The target is an immunity protein 30 domain-containing protein from Bacillaceae, or possibly one domain of it.

Target sequence: MHKLFETEINKMESLDIKTFAENAMVAAPASFKEDEDLINYTRKVFVVAEELLENNKIDGNLKDIILTGVLLSDIAYNEDEKYRSIHPFLVRPLLNDVKNDLVPNVYEAILKIVERHEGVNTPIAQLHPQAGSLEHLVAIANVIVRSKNIQINV

The binder is an 89-residue minibinder that starts as: GKKMTDKEFEKYSKEIDEIVKKLSSENLEEIKKLMKKFLKTVYKFSKNPSKKLREKAIDLAEEIMQKLNEEDIDKVLDFLMSNIFKHML

Structure prediction before any mutation:
Amino acid sequence: MHKLFETEINKMESLDIKTFAENAMVAAPASFKEDEDLINYTRKVFVVAEELLENNKIDGNLKDIILTGVLLSDIAYNEDEKYRSIHPFLVRPLLNDVKNDLVPNVYEAILKIVERHEGVNTPIAQLHPQAGSLEHLVAIANVIVRSKNIQINV
Amino acid sequence: GKKMTDKEFEKYSKEIDEIVKKLSSENLEEIKKLMKKFLKTVYKFSKNPSKKLREKAIDLAEEIMQKLNEEDIDKVLDFLMSNIFKHML
């Protein structure tokens, strides 16, 4: 078993989502796996997202869906330097071999988190997260981690 | 990525026609034209890979997404990226 995000994945309660997340990290490209700074950034987003979910009393399957989306959000970030602004849309083809590990609507829920995690920085306005949505919660977590005035220990 | 066979190309071309019929977005003929151009670009890449063809396919995918309304975008995104773009990996 590959060890990427083992601590984070072990917090998940849904066996199907946990297995999917493990297999997705095996499928993640080398360009992501070798980028220690990006991996640590992802861990920081996970910590913030976990806190936001706890404060909003979100648990179970829904929590696991959102946090899996966080872990997968940046796996394609380094695949094409010219197209970093749309890297979230490059995740789907990377996950083709593992998508059948989940029922389709759970898989799609995770991918919607991924595809909207950049918030208003997403160049396709139709994919901006709606206020009050779970996708918006993840976008907020990313903004918090990017803030120069906030330090998050991972 | 794996080469796209002529049979797969024909299958994707027919699927584009069927998907476009179900969309609620405006300018469906323009969307169809762009989706077929995307498919042709990926097909060319699968036979003779180049950075230029990959960049063209990505630009076309972005242009298609910008023309879709919210209710259509996830379905088309899944089709283009999961089924067709995989030939560029």

The site is mostly helical. Target residues Y83, I86, F89 and L90, with I124 and L127, offer a nonpolar surface, bordered by D80 and K82 in one region and by R92, K99, E108, K112, E115 and R116 in another. The binder meets it with helices 3 and 4. All structures and binding outcomes here are computed, and none is measured. Each step is compared with the reference, the best design up to that point.

## Step 1: E55D+S82T

Binder E55, in helix 3, lies against target K82 and Y83, forming a salt bridge with the lysine and a backbone hydrogen bond with the tyrosine. Binder S82, in helix 4, has a backbone hydrogen bond with target N96.

With E55D+S82T, the binder is predicted to grip the target better, and this becomes the reference. D55 only rests against K82, whose salt bridge passes to binder D59, while T82 packs against N96. Threonine's extra methyl group may improve the fit, but neither substitution is tested separately.

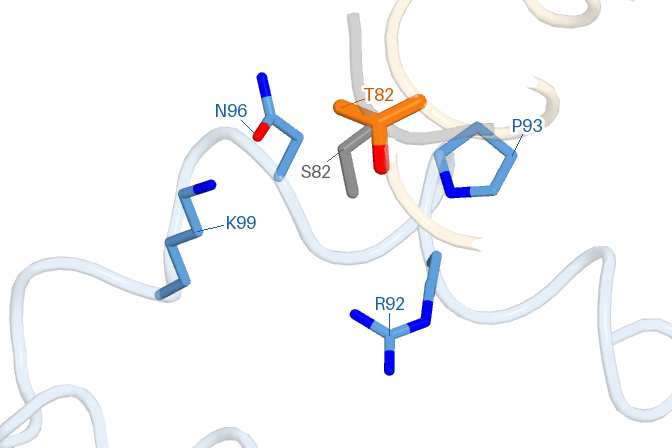
S82T near target R92, P93, N96 and K99, with the old side chain gray, the new one orange and target residues blue. The close-ups each come from a single predicted structure, whose polar contacts are dashed; the text counts only contacts that most of the models share.

## Step 2: L68H+K86A

Binder L68, in the loop between helices 3 and 4, makes a backbone hydrogen bond with target Q126. Binder K86, in helix 4, only grazes target P93.

This variant is expected to bind much less tightly than the reference and is dropped. Both positions keep their contacts, although binder E62 loses target I124. That explains little of so large a fall; the leucine may help shape the binder's own loop.

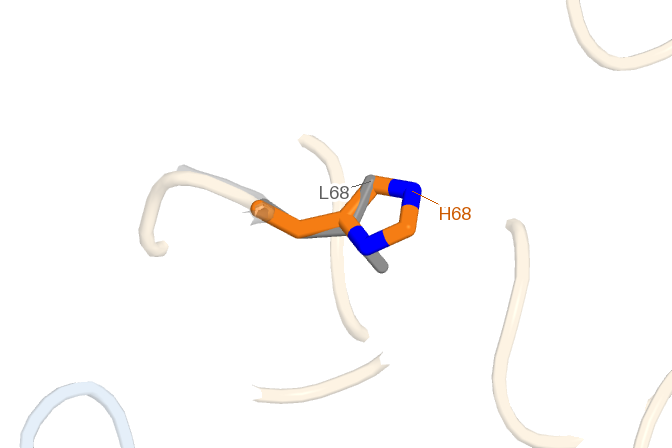
L68H, with no target residue near enough to draw.

## Step 3: S24N

Binder S24 sits in a loop and has no lasting contact with the target.

Carrying S24N, the binder forms a stronger modelled interaction and becomes the reference. N24 is also off the interface, but binder E70 gains a salt bridge with target R116, and binder D78 regains one with target K99 that it lost in step 1. Any benefit is presumably indirect.

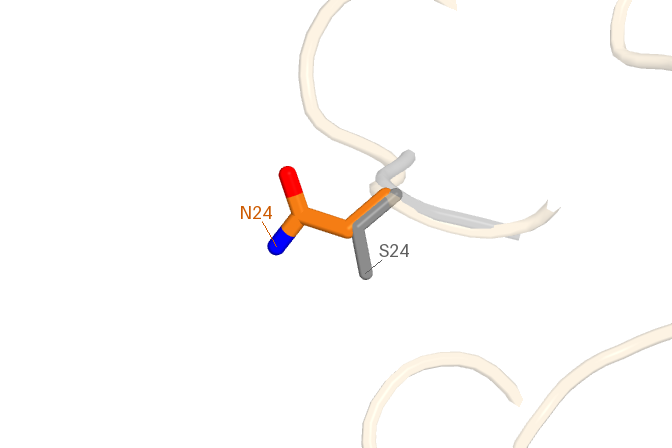
S24N, with no target residue within drawing range.

## Step 4: D78M+T82L

In helix 4, binder D78 forms salt bridges with target R92 and K99, despite the like charge of target E108 nearby. Binder T82 rests on target N96.

Once D78M+T82L is introduced, predicted binding is far looser, and the reference stays. No reliable pose emerges, so new contacts cannot be read. Placing nonpolar side chains against this polar patch is a plausible cause.

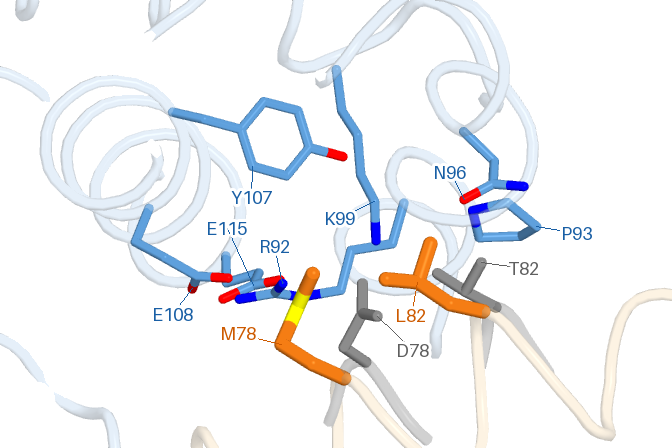
D78M+T82L overlaid on the reference pose, near target R92, N96, K99 and E108.

## Step 5: E62K

Binder E62, in helix 3, hydrogen-bonds to target S85 and lies against I86, P123 and I124.

With E62K, the computed association deteriorates sharply, so the substitution is discarded. Lysine keeps the S85 bond but loses P123, and binder I58 and D59 let go of target K82. A positive charge may suit this largely nonpolar spot poorly, perhaps unsettling helix 3.

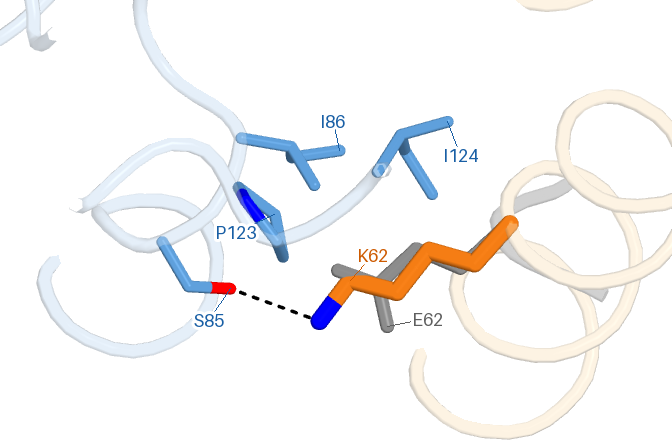
E62K beside target S85, I86, P123 and I124.

## Step 6: R54Q+L77Y

Binder R54, in helix 3, pairs with target D80 and leans on Y83. Binder L77, in helix 4, sits against target F89 and R92.

With R54Q+L77Y, the predicted grip is far worse, and neither is kept. The variant has no dependable pose. Glutamine cannot form the salt bridge and tyrosine may crowd the leucine's space, so either could be responsible.

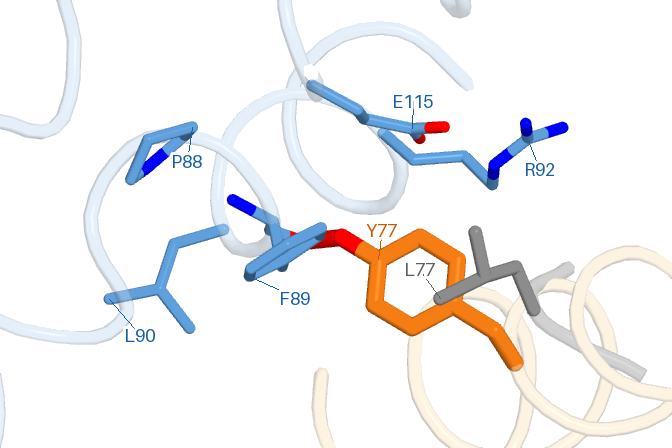
L77Y among target P88, F89, L90, R92 and E115.

## Step 7: M35F+E62L

Binder M35, in helix 2, makes no sustained target contact. Binder E62 still bonds to target S85 and touches I86, P123 and I124.

This variant is predicted to bind more tightly and becomes the reference. L62 gives up the hydrogen bond but keeps the nonpolar contacts, which leucine can make without the cost of stripping water from a charge. F35 stays away from the target and might help the fold, so the credit cannot be assigned.

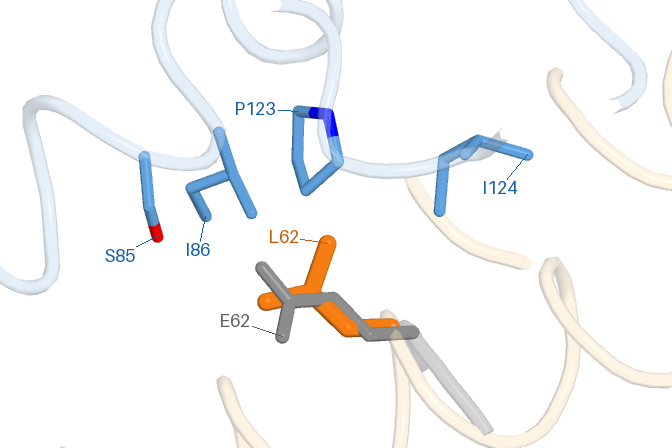
E62L next to target S85, I86, P123 and I124.

## Step 8: R54K+D78I

Binder R54 holds target D80 and Y83, and binder D78 pairs with target R92 and K99.

Carrying R54K+D78I, the binder forms a much weaker modelled interaction, and the reference stands. K54 preserves arginine's contacts. I78 merely lies against R92, and binder E70 loses its salt bridge with target R116. Suspicion falls on the missing acid at position 78.

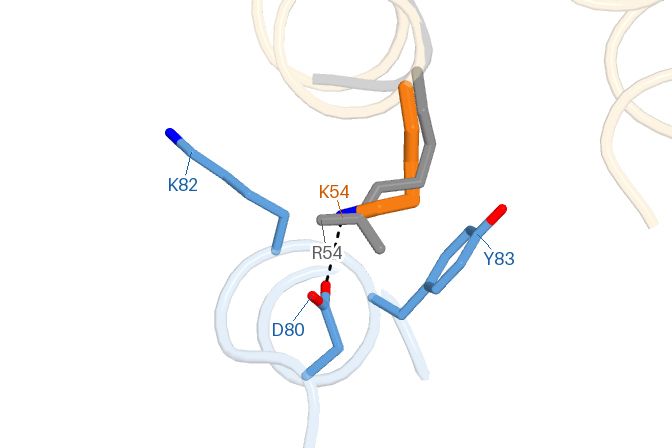
R54K near target D80, K82 and Y83.

## Step 9: D78I

Binder D78, the partner of target R92 and K99, is now changed alone.

With D78I in place, the binder is expected to bind far more loosely, and it is set aside. Again isoleucine only touches R92, and the link from binder E70 to target R116 disappears. D78I is therefore enough to produce a fall like that in step 8, probably because nonpolar contact cannot replace charge pairing here.

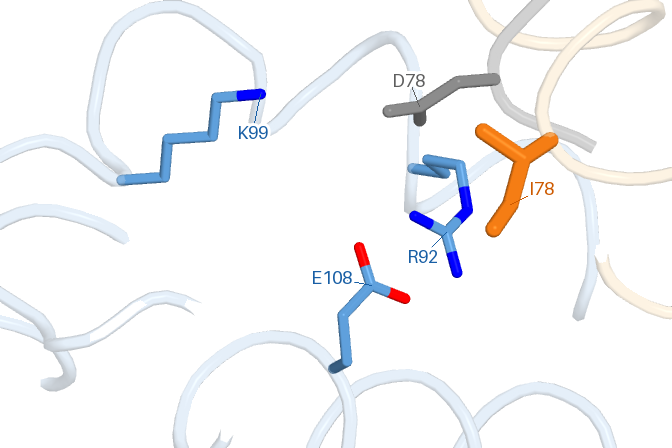
D78I beside target R92, K99 and E108.

## Step 10: D74W

Binder D74, in helix 4, forms salt bridges with target K112 and R116, close to the like-charged E115.

With D74W, the predicted association deteriorates, so aspartate stays. Tryptophan lies against target K112 and L127. The added packing and relief from E115 apparently do not repay the lost salt bridges.

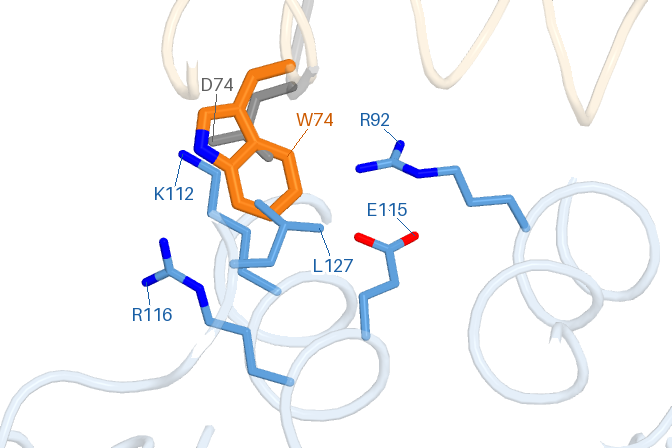
D74W among target R92, K112, E115, R116 and L127.

## Step 11: D55R+L68F

Binder D55 rests on target K82, and binder L68 has its backbone bond with target Q126.

With D55R+L68F, the modelled grip is much worse, and the pair is dropped. R55 reaches target Y83 but puts a positive charge beside K82, which loses its salt bridge with binder D59. Repulsion is a likely contributor. F68 keeps the backbone bond, though it may carry a cost too.

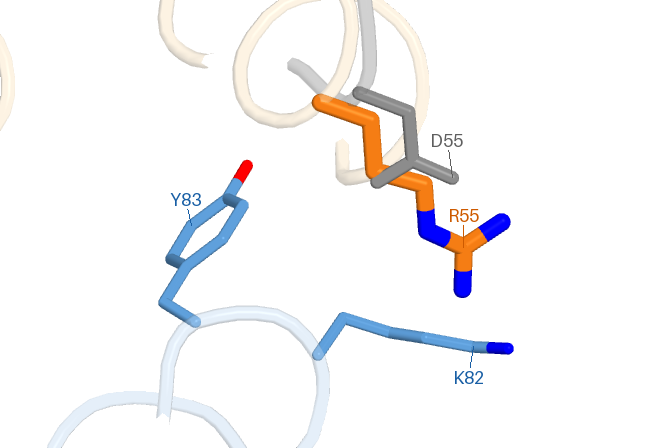
D55R next to target K82 and Y83.

## Step 12: L68S+D74W

Binder L68 bonds through the backbone to target Q126, while binder D74 pairs with target K112 and R116.

This variant is expected to bind less tightly, leaving the reference unchanged. S68 retains the bond, and W74 spreads across target K112, E115, R116 and L127 without charge pairing. The decline resembles that of D74W alone, so serine offers no evident rescue.

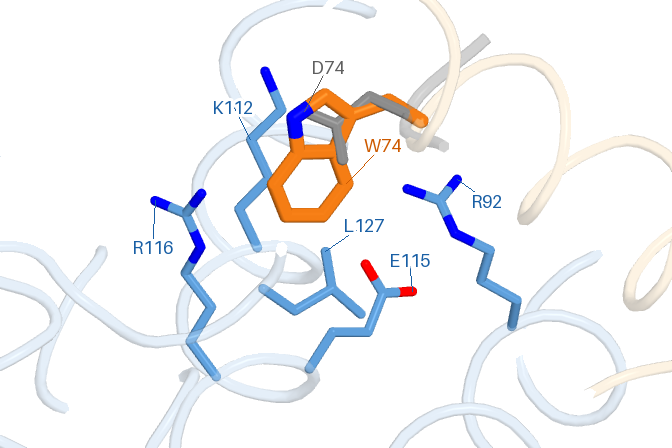
D74W near target R92, K112, E115, R116 and L127.

## Step 13: I58P

Binder I58, in helix 3, nestles against target K82, Y83 and I86.

Carrying I58P, the binder forms a computed interaction that roughly matches the reference, which is retained. Proline still touches Y83 and I86, though its K82 contact and binder D59's salt bridge are lost. Its nonpolar ring may cover enough surface, but proline usually strains a helix, so this tolerance deserves caution.

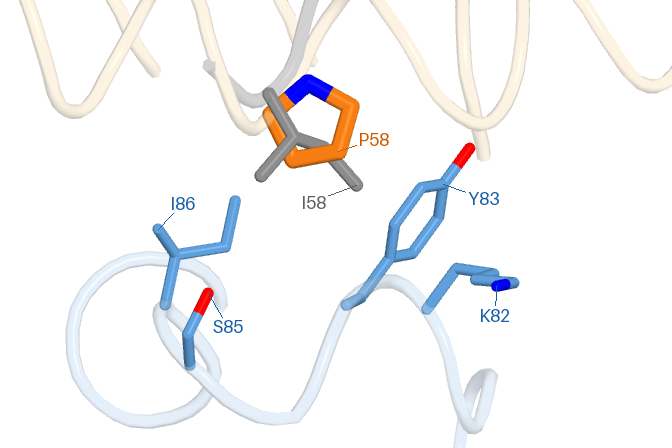
I58P beside target K82, Y83, S85 and I86.

## Step 14: M65S+D78L

Binder M65, in helix 3, lies on target F89 and I124. Binder D78 pairs with target R92 and K99.

Once M65S+D78L is introduced, predicted binding is far looser, and neither is carried forward. S65 keeps I124 and gains a backbone bond with target Q126, but loses F89. L78 only rests on R92. Losing the acid could account for the result, leaving serine's effect unresolved.

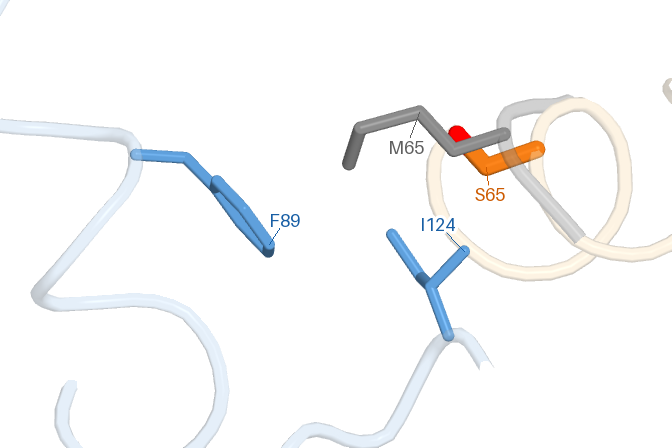
M65S near target F89 and I124.

## Step 15: L68F+M88Q

Binder L68 makes its backbone bond with target Q126, and binder M88, in helix 4, just brushes target Y83.

With L68F+M88Q, the modelled association deteriorates, and the reference remains. F68 keeps its bond and Q88 gains a backbone hydrogen bond with Y83. However, binder Q66 loses its bond to the target P123 backbone, and binder E70 parts from target R116. Both losses might reflect a shift in the loop between those binder residues.

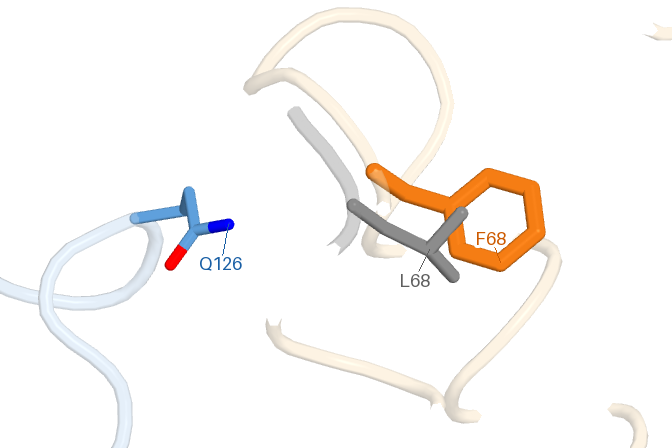
L68F beside target Q126.

## The resulting design

The best design is that of step 7, carrying S24N+M35F+E55D+E62L+S82T. It is predicted to bind far better than the start, with a confidently modelled interface.

Final sequence: GKKMTDKEFEKYSKEIDEIVKKLNSENLEEIKKLFKKFLKTVYKFSKNPSKKLRDKAIDLALEIMQKLNEEDIDKVLDFLMTNIFKHML

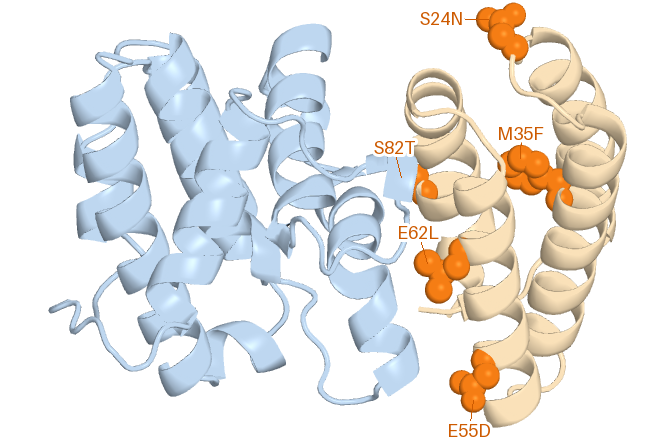
The final complex, with the target pale blue, the binder pale orange and side chains that differ from the start as orange spheres.

## What this target wants

The predictions favor a nonpolar center with matched charges around it. Binder I58, L62, M65, L77, M81, F85 and L89 cover the surface around target Y83, I86, F89, L90 and I124, although M81, F85 and L89 are never varied. At binder position 62, leucine appears suitable and lysine should be avoided.

The clearest preference is for acids at binder positions 78 and 74, facing target R92 and K99, and K112 and R116, respectively. Nonpolar replacements lower predicted binding at both, especially at 78. Binder E70 adds a salt bridge with target R116.

With less certainty, the predictions favor a positive binder residue at 54 for target D80, acids at 55 and 59 near target K82, and threonine at 82 against target N96. Binder L68 is also worth keeping: every variant that replaces it fares worse despite retaining the backbone bond, though each carries a second substitution.